# Nanobody substitutions against primosomal replication protein N''

The target is primosomal replication protein N'' from Agarivorans.

Target sequence: MVELELETLAQKLRQLKEQAVHRDLQGERSAYAKTAVLDERFNCRSDLFSDYVSELEKDLLQISRLGEKTKDIDLLKLYCDRFVGKFAMLQGKINQVTRKQKQRSIPQQQRIQSWQNRLNKVINSGDQNQLREKLNQQKQFEAQLEQKIAEKNQVLNRSNIKTDTARLSAEILSLKSRLGECQKTTWKLEQKINQLESRFKE

Starting nanobody, numbered sequentially along the chain: QVQLQESGGGLVQPGGSLRLSCAASGDISNILESGWYRQSPGKQRELVATIYLNGKTSHVYSVKGRFTISRENAKNAWYLQMNSLKPEDTGVYYCHAYAVSRPDSWGQGTQVTVSS

Here is the predicted structure of the unmutated complex.
Amino acid sequence: MVELELETLAQKLRQLKEQAVHRDLQGERSAYAKTAVLDERFNCRSDLFSDYVSELEKDLLQISRLGEKTKDIDLLKLYCDRFVGKFAMLQGKINQVTRKQKQRSIPQQQRIQSWQNRLNKVINSGDQNQLREKLNQQKQFEAQLEQKIAEKNQVLNRSNIKTDTARLSAEILSLKSRLGECQKTTWKLEQKINQLESRFKE
Amino acid sequence: QVQLQESGGGLVQPGGSLRLSCAASGDISNILESGWYRQSPGKQRELVATIYLNGKTSHVYSVKGRFTISRENAKNAWYLQMNSLKPEDTGVYYCHAYAVSRPDSWGQGTQVTVSS
């Protein structure tokens, strides 16, 4: 407390803000938002982690102003201890949401791995007709994902509601990730077809 | 809603000096950190100096001893005194503010050119 390190707290708070904004953009709100609203340490009630970071930013500014006006070390310690407690609570809730999102994506990751195993069986079969059918299917999936991304970008450009903007941005990020995986699959199929065509020329 | 305006850039010979000024307006009571960044051609924007709420300063090693950041709370302004300028200091200098409940605020930039 006597060694008040506002620059360190500000640096840590900037890092927490990055994490909070990242989680807010992921759009996983319904269940966790209800739990976050019940936190008595914070005055704000919001679906967004970034609003809780804003309260911490105001608290840090208050601590700085108090440190300029008083030499009451016990009072400064009380305010700093409350800040540190609130910071730790918010960090913990962001970490908890991160773990829940990873757990909920594990069945999806297992499905993706199973799909890749089946794809590898088709690739290893060497059946050019099956390979070209799969390539066409992949290109259709790419086109559908690109269309969905374009449609959501148009809605995002018209939206001025913060909650809708954050949700749409997270949906777009998810679609872009799926498009990237689809493009990797297309590349593998194209490489295999090229290998088979090269063998026939030799 | 913090608006920042730089001034004081220009052309100077090696070894010369410049003083950059940043005037802040709008919701300035909520600024947590004030600073200066620079961007040389073909490079990423890099931090040059920061002044924190408690008045402590930090400078990147390449300017330590040559550049000094300072703040004048009464005028809602902060400054970068640049001495012993070198050609590698050439770039666009941006003032920067980290404010409560806002994205980071940036000025439009002021050109500093160190050339013989």

All structures here are predicted, and the binding outcomes are computed from their interfaces rather than measured.

1. R102->W replaces a CDR3 arginine whose backbone hydrogen-bonds to target K17. The models suggest better binding, and the substitution is kept. The indole lies against target K17 and V21, probably covering nonpolar surface while removing a positive charge near the lysine.

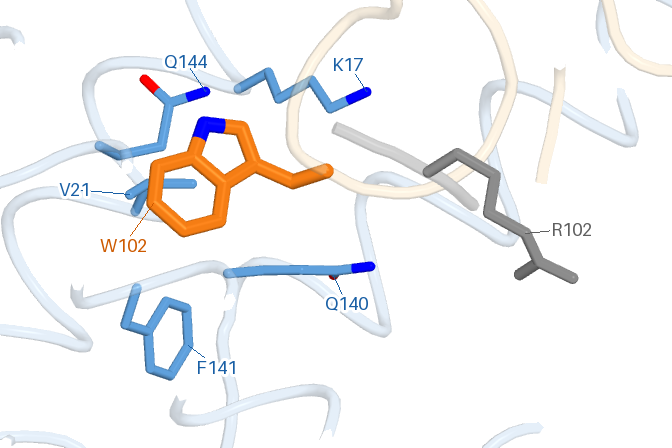
R102->W near target K17 and V21, with the old side chain gray, the new one orange and target residues blue. In every panel, a dashed line is a polar contact in that particular model; the text goes by what most predictions agree on, which may be fewer bonds.

2. Y98->N/W102->F changes two CDR3 aromatics: Y98 contacts target R14 and hydrogen-bonds to E57, while W102 covers target K17 and V21. The pair is predicted to be highly detrimental and is dropped. No reliable complex emerges. Shrinking both side chains may remove too much packing, but their effects cannot be separated.

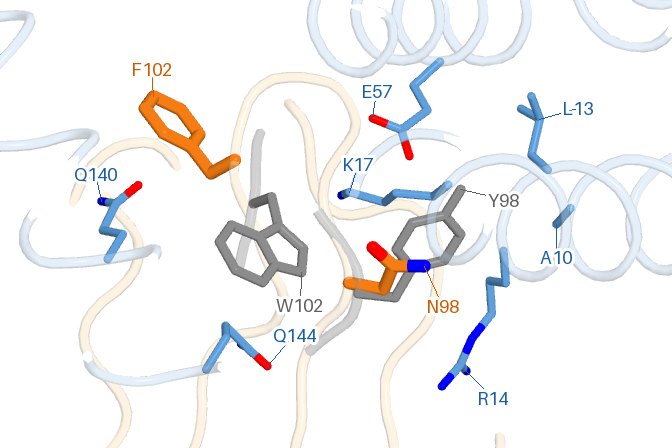
Y98->N/W102->F overlaid on the earlier pose, near target R14, K17 and E57.

3. S29->D alters a CDR1 serine whose backbone hydrogen-bonds to target R65. The binding outlook is likely negative, so serine stays. The nanobody shifts, and the aspartate only grazes target L61 and R65, forming no salt bridge despite the complementary charge.

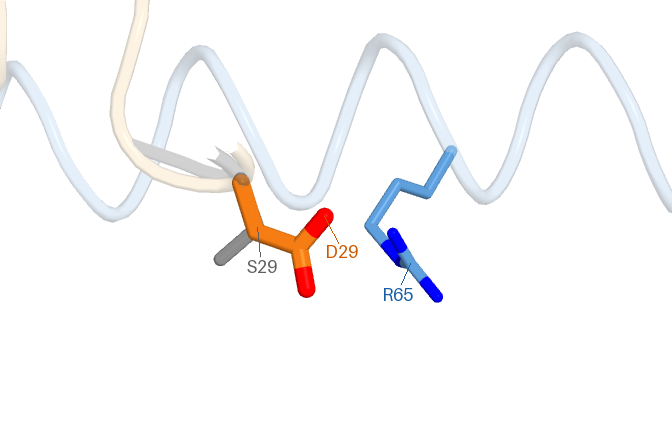
S29->D beside target R65.

4. Y98->K replaces the tyrosine that contacts target R14 and E57. The computed verdict is strongly unfavorable, and the mutant is discarded. Its placement is uncertain, but a lysine would plausibly be repelled by target R14 and K17.

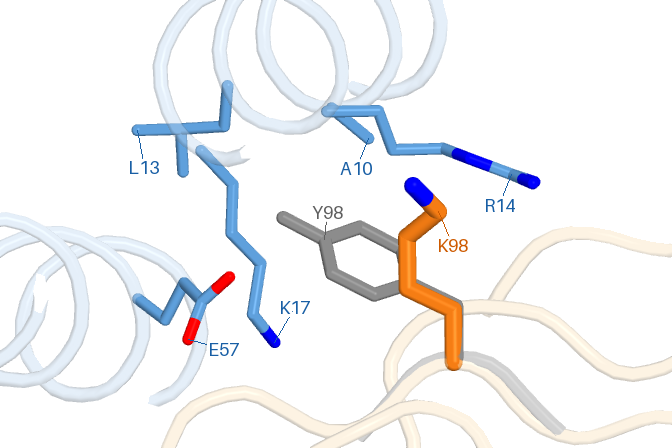
Y98->K overlaid on the earlier pose, near target R14, K17 and E57.

5. N30->V changes a CDR1 residue that only brushes target L61. The prediction is a probable loss in affinity, so N30 remains. Valine comes no closer, and CDR3 contacts rearrange, with W102 no longer resting against target K17. The local contacts do not explain the loss.

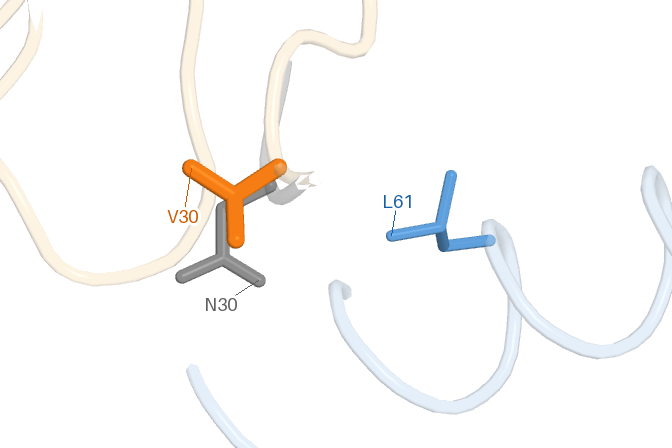
N30->V beside target L61.

6. E33->W replaces a CDR1 glutamate that touches target A10 and forms a salt bridge with R14. Binding is expected to be far weaker than for the best design so far, and glutamate stays. The models settle on no dependable arrangement, perhaps because the indole is too large to fit against this helix.

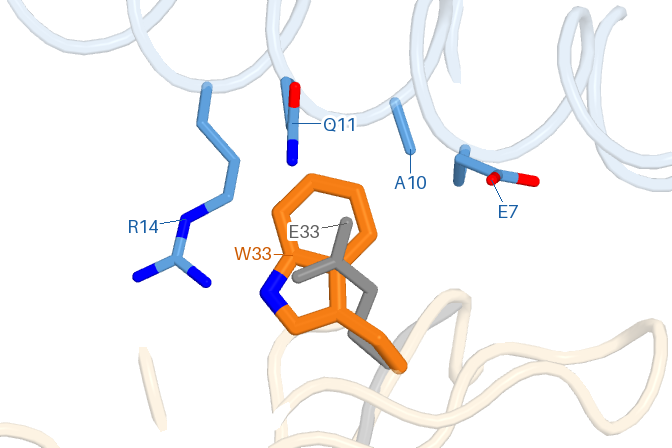
E33->W overlaid on the earlier pose, near target A10, Q11 and R14.

7. L32->W/Y52->D/P103->S spans all three CDRs. L32 sits against target E57, L60 and L61, Y52 contacts target E7 and hydrogen-bonds to Q11, and P103 has no consistent partner. Modelling suggests much poorer binding, and none is kept. With no credible complex to inspect, crowding at position 32 and repulsion between D52 and target E7 are both possible causes.

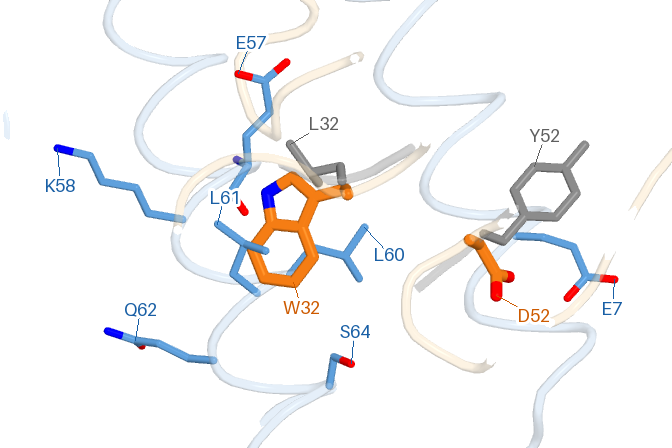
L32->W and Y52->D overlaid on the earlier pose, near target E7, E57, L60 and L61.

8. S29->T/N54->L alters the serine near target R65 and a CDR2 asparagine that touches target L6 and hydrogen-bonds to E7 and the E3 backbone. The pair is predicted to harm binding greatly and is rejected. The binding mode is unresolved. Leucine cannot supply the asparagine's side-chain hydrogen bonds, although S29->T may also contribute.

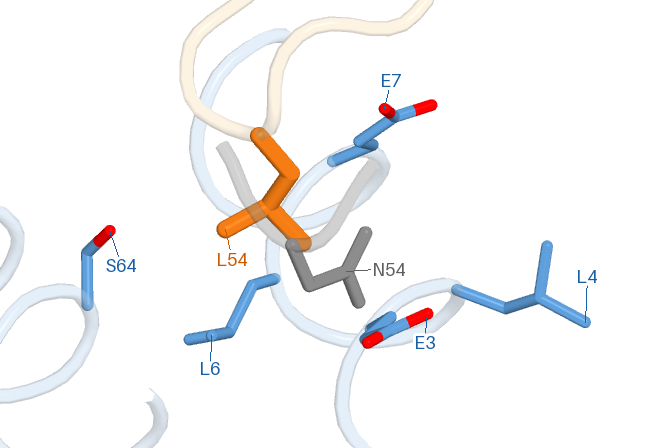
N54->L near target E3, L6 and E7.

9. S101->G trims a CDR3 residue whose backbone hydrogen-bonds to target K17. The predicted effect on binding is positive, and the mutant becomes the best design so far. The glycine backbone bonds to both target K17 and E57, and nanobody D104 gains a salt bridge with K17. Greater backbone freedom probably lets the loop settle against these residues.

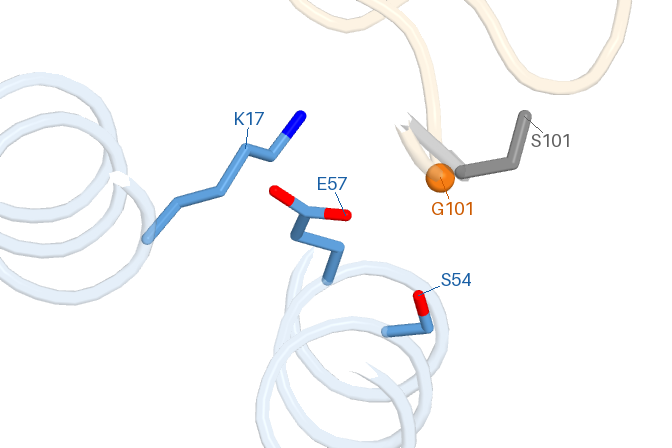
S101->G near target K17, S54 and E57.

10. L53->I/N54->T/W102->E changes the leucine against target L61, the asparagine at target L6 and E7, and the tryptophan over target K17 and V21. The computed result is very unfavorable, and the mutant is set aside. Both new CDR2 residues make only marginal contact, while E102 keeps just a backbone hydrogen bond to target K17. Adjacent beta-branched residues may seat CDR2 poorly here.

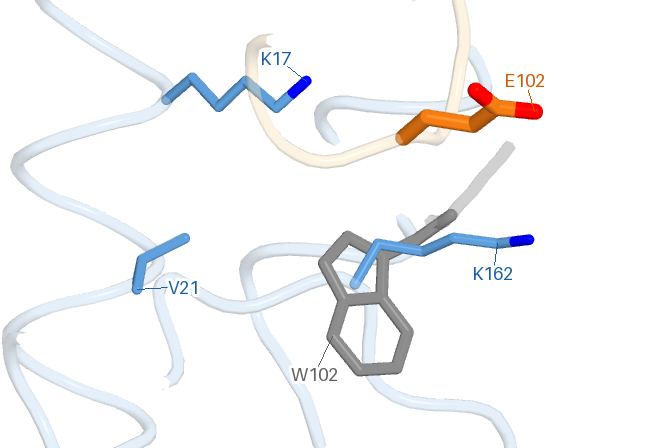
W102->E near target K17 and V21.

11. E33->I/N54->T/W102->E repeats two of those substitutions, keeps L53, and replaces the glutamate paired with target R14. The models indicate a probable gain in affinity, and all three are carried forward. I33 lies against target A10 and Q11, T54 touches target L6 and hydrogen-bonds to E7, and E102 bonds to target K17 through its backbone. Target R14 gains a hydrogen bond from framework Y37. The contrast with mutant 10 could reflect adding I33, retaining L53, or both.

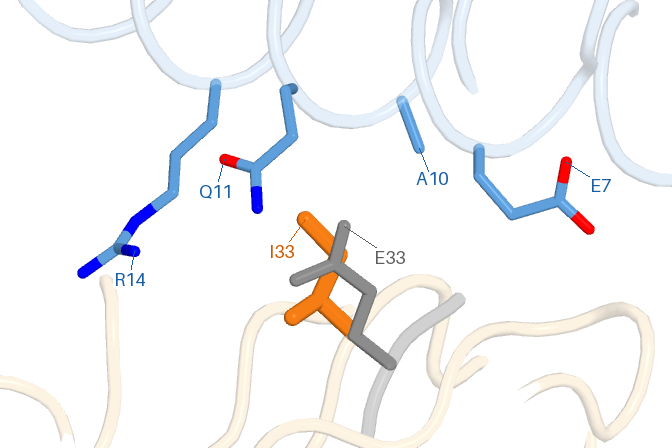
E33->I near target A10, Q11 and R14.

12. T54->V swaps a hydroxyl for a methyl in the residue that contacts target L6 and hydrogen-bonds to E7. Binding is expected to be weaker, so threonine stays. Valine contacts target S64 instead, and nanobody L53 loses target L60 and S64. Because the two side chains are similar in shape, the hydroxyl probably holds this loop in place.

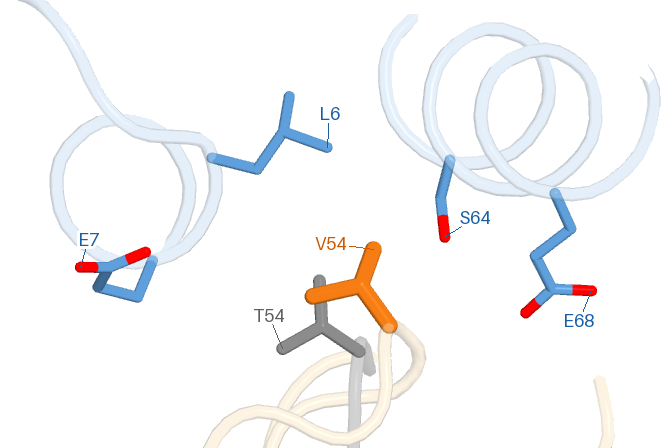
T54->V near target L6, E7 and S64.

13. S29->K/Y98->E/V100->S changes the serine at target R65, the tyrosine against target R14, K17 and E57, and the valine against target E57, K58 and L61. The calculation suggests far poorer binding, and the mutant is dropped. The nanobody docks elsewhere, with E98 at target R178 and S100 at target W115. Losing two packing side chains from CDR3 may undermine the original site.

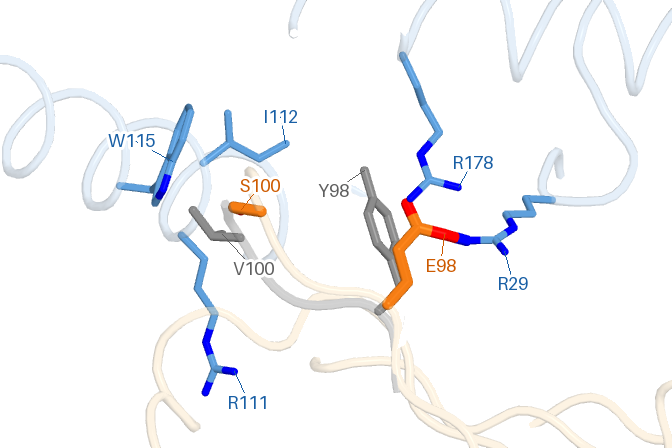
Y98->E and V100->S near target R111, W115 and R178.

14. Y98->N, now alone, replaces the ring that spans target R14, K17 and E57. It is predicted to be about neutral, and Y98 is retained. Asparagine touches target R14 and hydrogen-bonds to K17, while nanobody I33 also reaches R14, which may offset the missing ring. Mutant 2 differs in both its second substitution and its background, so its result cannot be assigned to N98 alone.

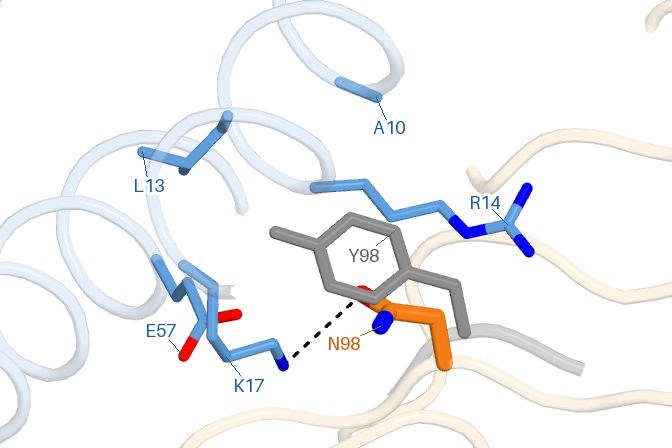
Y98->N near target R14, K17 and E57.

15. N30->S/T54->H alters the asparagine now resting on target L61 and the threonine bonded to target E7. The binding outlook is likely very negative, and neither is kept. Serine scarcely reaches L61, and histidine touches target L6 without bonding to E7. Losing that bond is consistent with mutant 12, although either substitution could contribute.

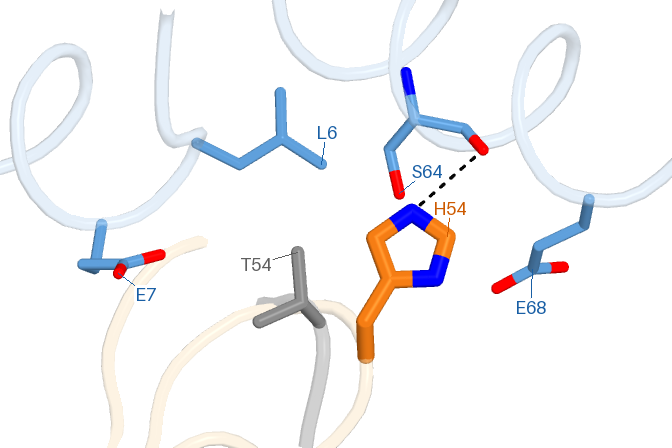
T54->H near target L6, E7 and S64.

16. Y98->T puts a small, branched residue in place of the tyrosine at target R14, K17 and E57. The modelled effect on binding is unfavorable, so tyrosine stays. Threonine only skims all three residues. Nanobody I33 again reaches target R14, but threonine offers neither the ring's coverage nor asparagine's hydrogen bond, which may explain the difference.

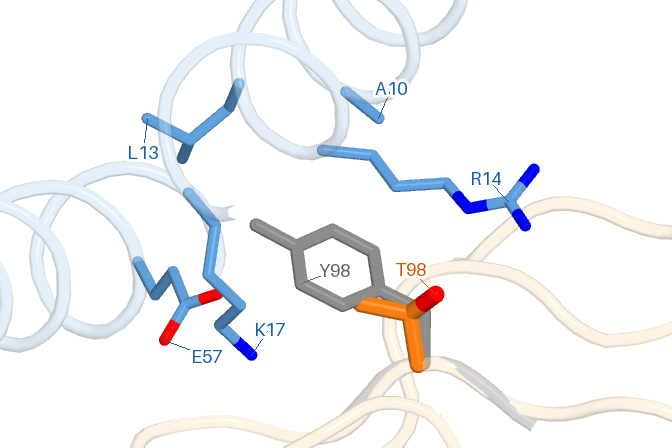
Y98->T near target R14, K17 and E57.

17. L53->F/P103->R changes the leucine against target L60, L61 and S64 and a proline that lightly touches target K17. The prediction is a probable gain in affinity, and both are kept. F53 preserves the leucine's contacts and adds target L6, while R103 forms a salt bridge with target E18 and rests against V21. Fuller hydrophobic packing and the new charge pair could each help, despite the loss of the S29 and N30 contacts in the nanobody's CDR1.

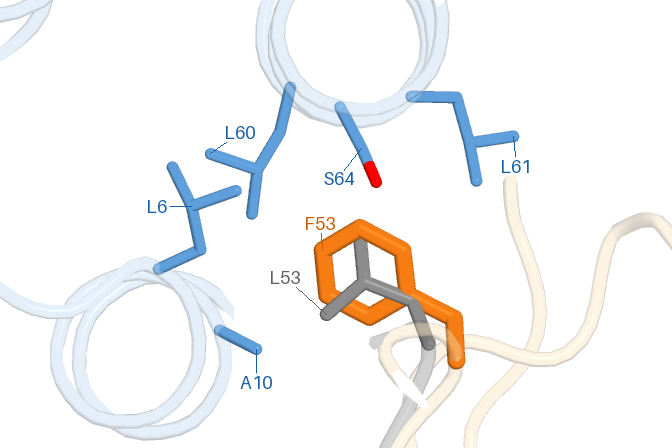
L53->F near target L6, L60, L61 and S64.

The best design overall is mutant 17, which carries E33->I/L53->F/N54->T/S101->G/R102->E/P103->R relative to the start. It is predicted to bind far better than the starting nanobody, with a confidently modelled interface.

Final sequence: QVQLQESGGGLVQPGGSLRLSCAASGDISNILISGWYRQSPGKQRELVATIYFTGKTSHVYSVKGRFTISRENAKNAWYLQMNSLKPEDTGVYYCHAYAVGERDSWGQGTQVTVSS

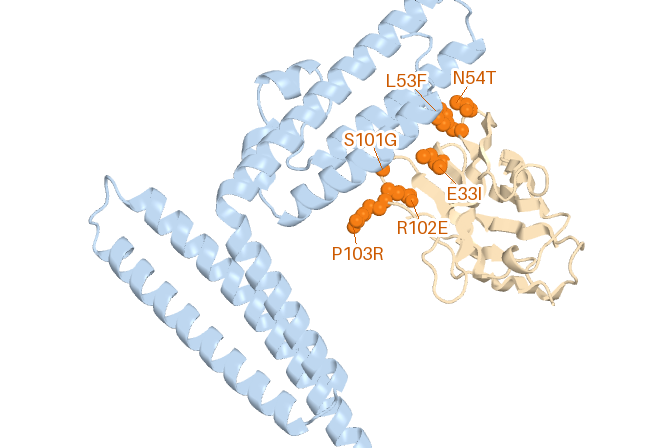
The final complex, with the target pale blue, the nanobody pale orange and side chains that differ from the start as orange spheres.

The predictions favor a binder that bridges two helical stretches of the target, L6 to V21 and V53 to R65. Nonpolar side chains cover the target's leucines, with F53 against L6, L60 and L61, and L32 and V100 around E57 and L61. Nanobody I33 lies over target A10 and Q11, and Y52 hydrogen-bonds to Q11. Position 54 favors a small hydrogen-bond donor for target E7, such as threonine or asparagine.

The charged part of the site favors polar partners. Nanobody Y37, H96 and D104 engage target R14, and R103 pairs with target E18. Position 98 suits a residue that both packs and hydrogen-bonds: tyrosine, or asparagine in the one background where it is tested alone. Glycine at 101 appears to help the CDR3 backbone reach target E57. Support for I33, F53, E102 and R103 comes only from combined substitutions.

The predictions disfavor tryptophan at 33, lysine or threonine at 98, aspartate at 29, valine at 30, and substitutions at 54 that give up the hydrogen bond to target E7.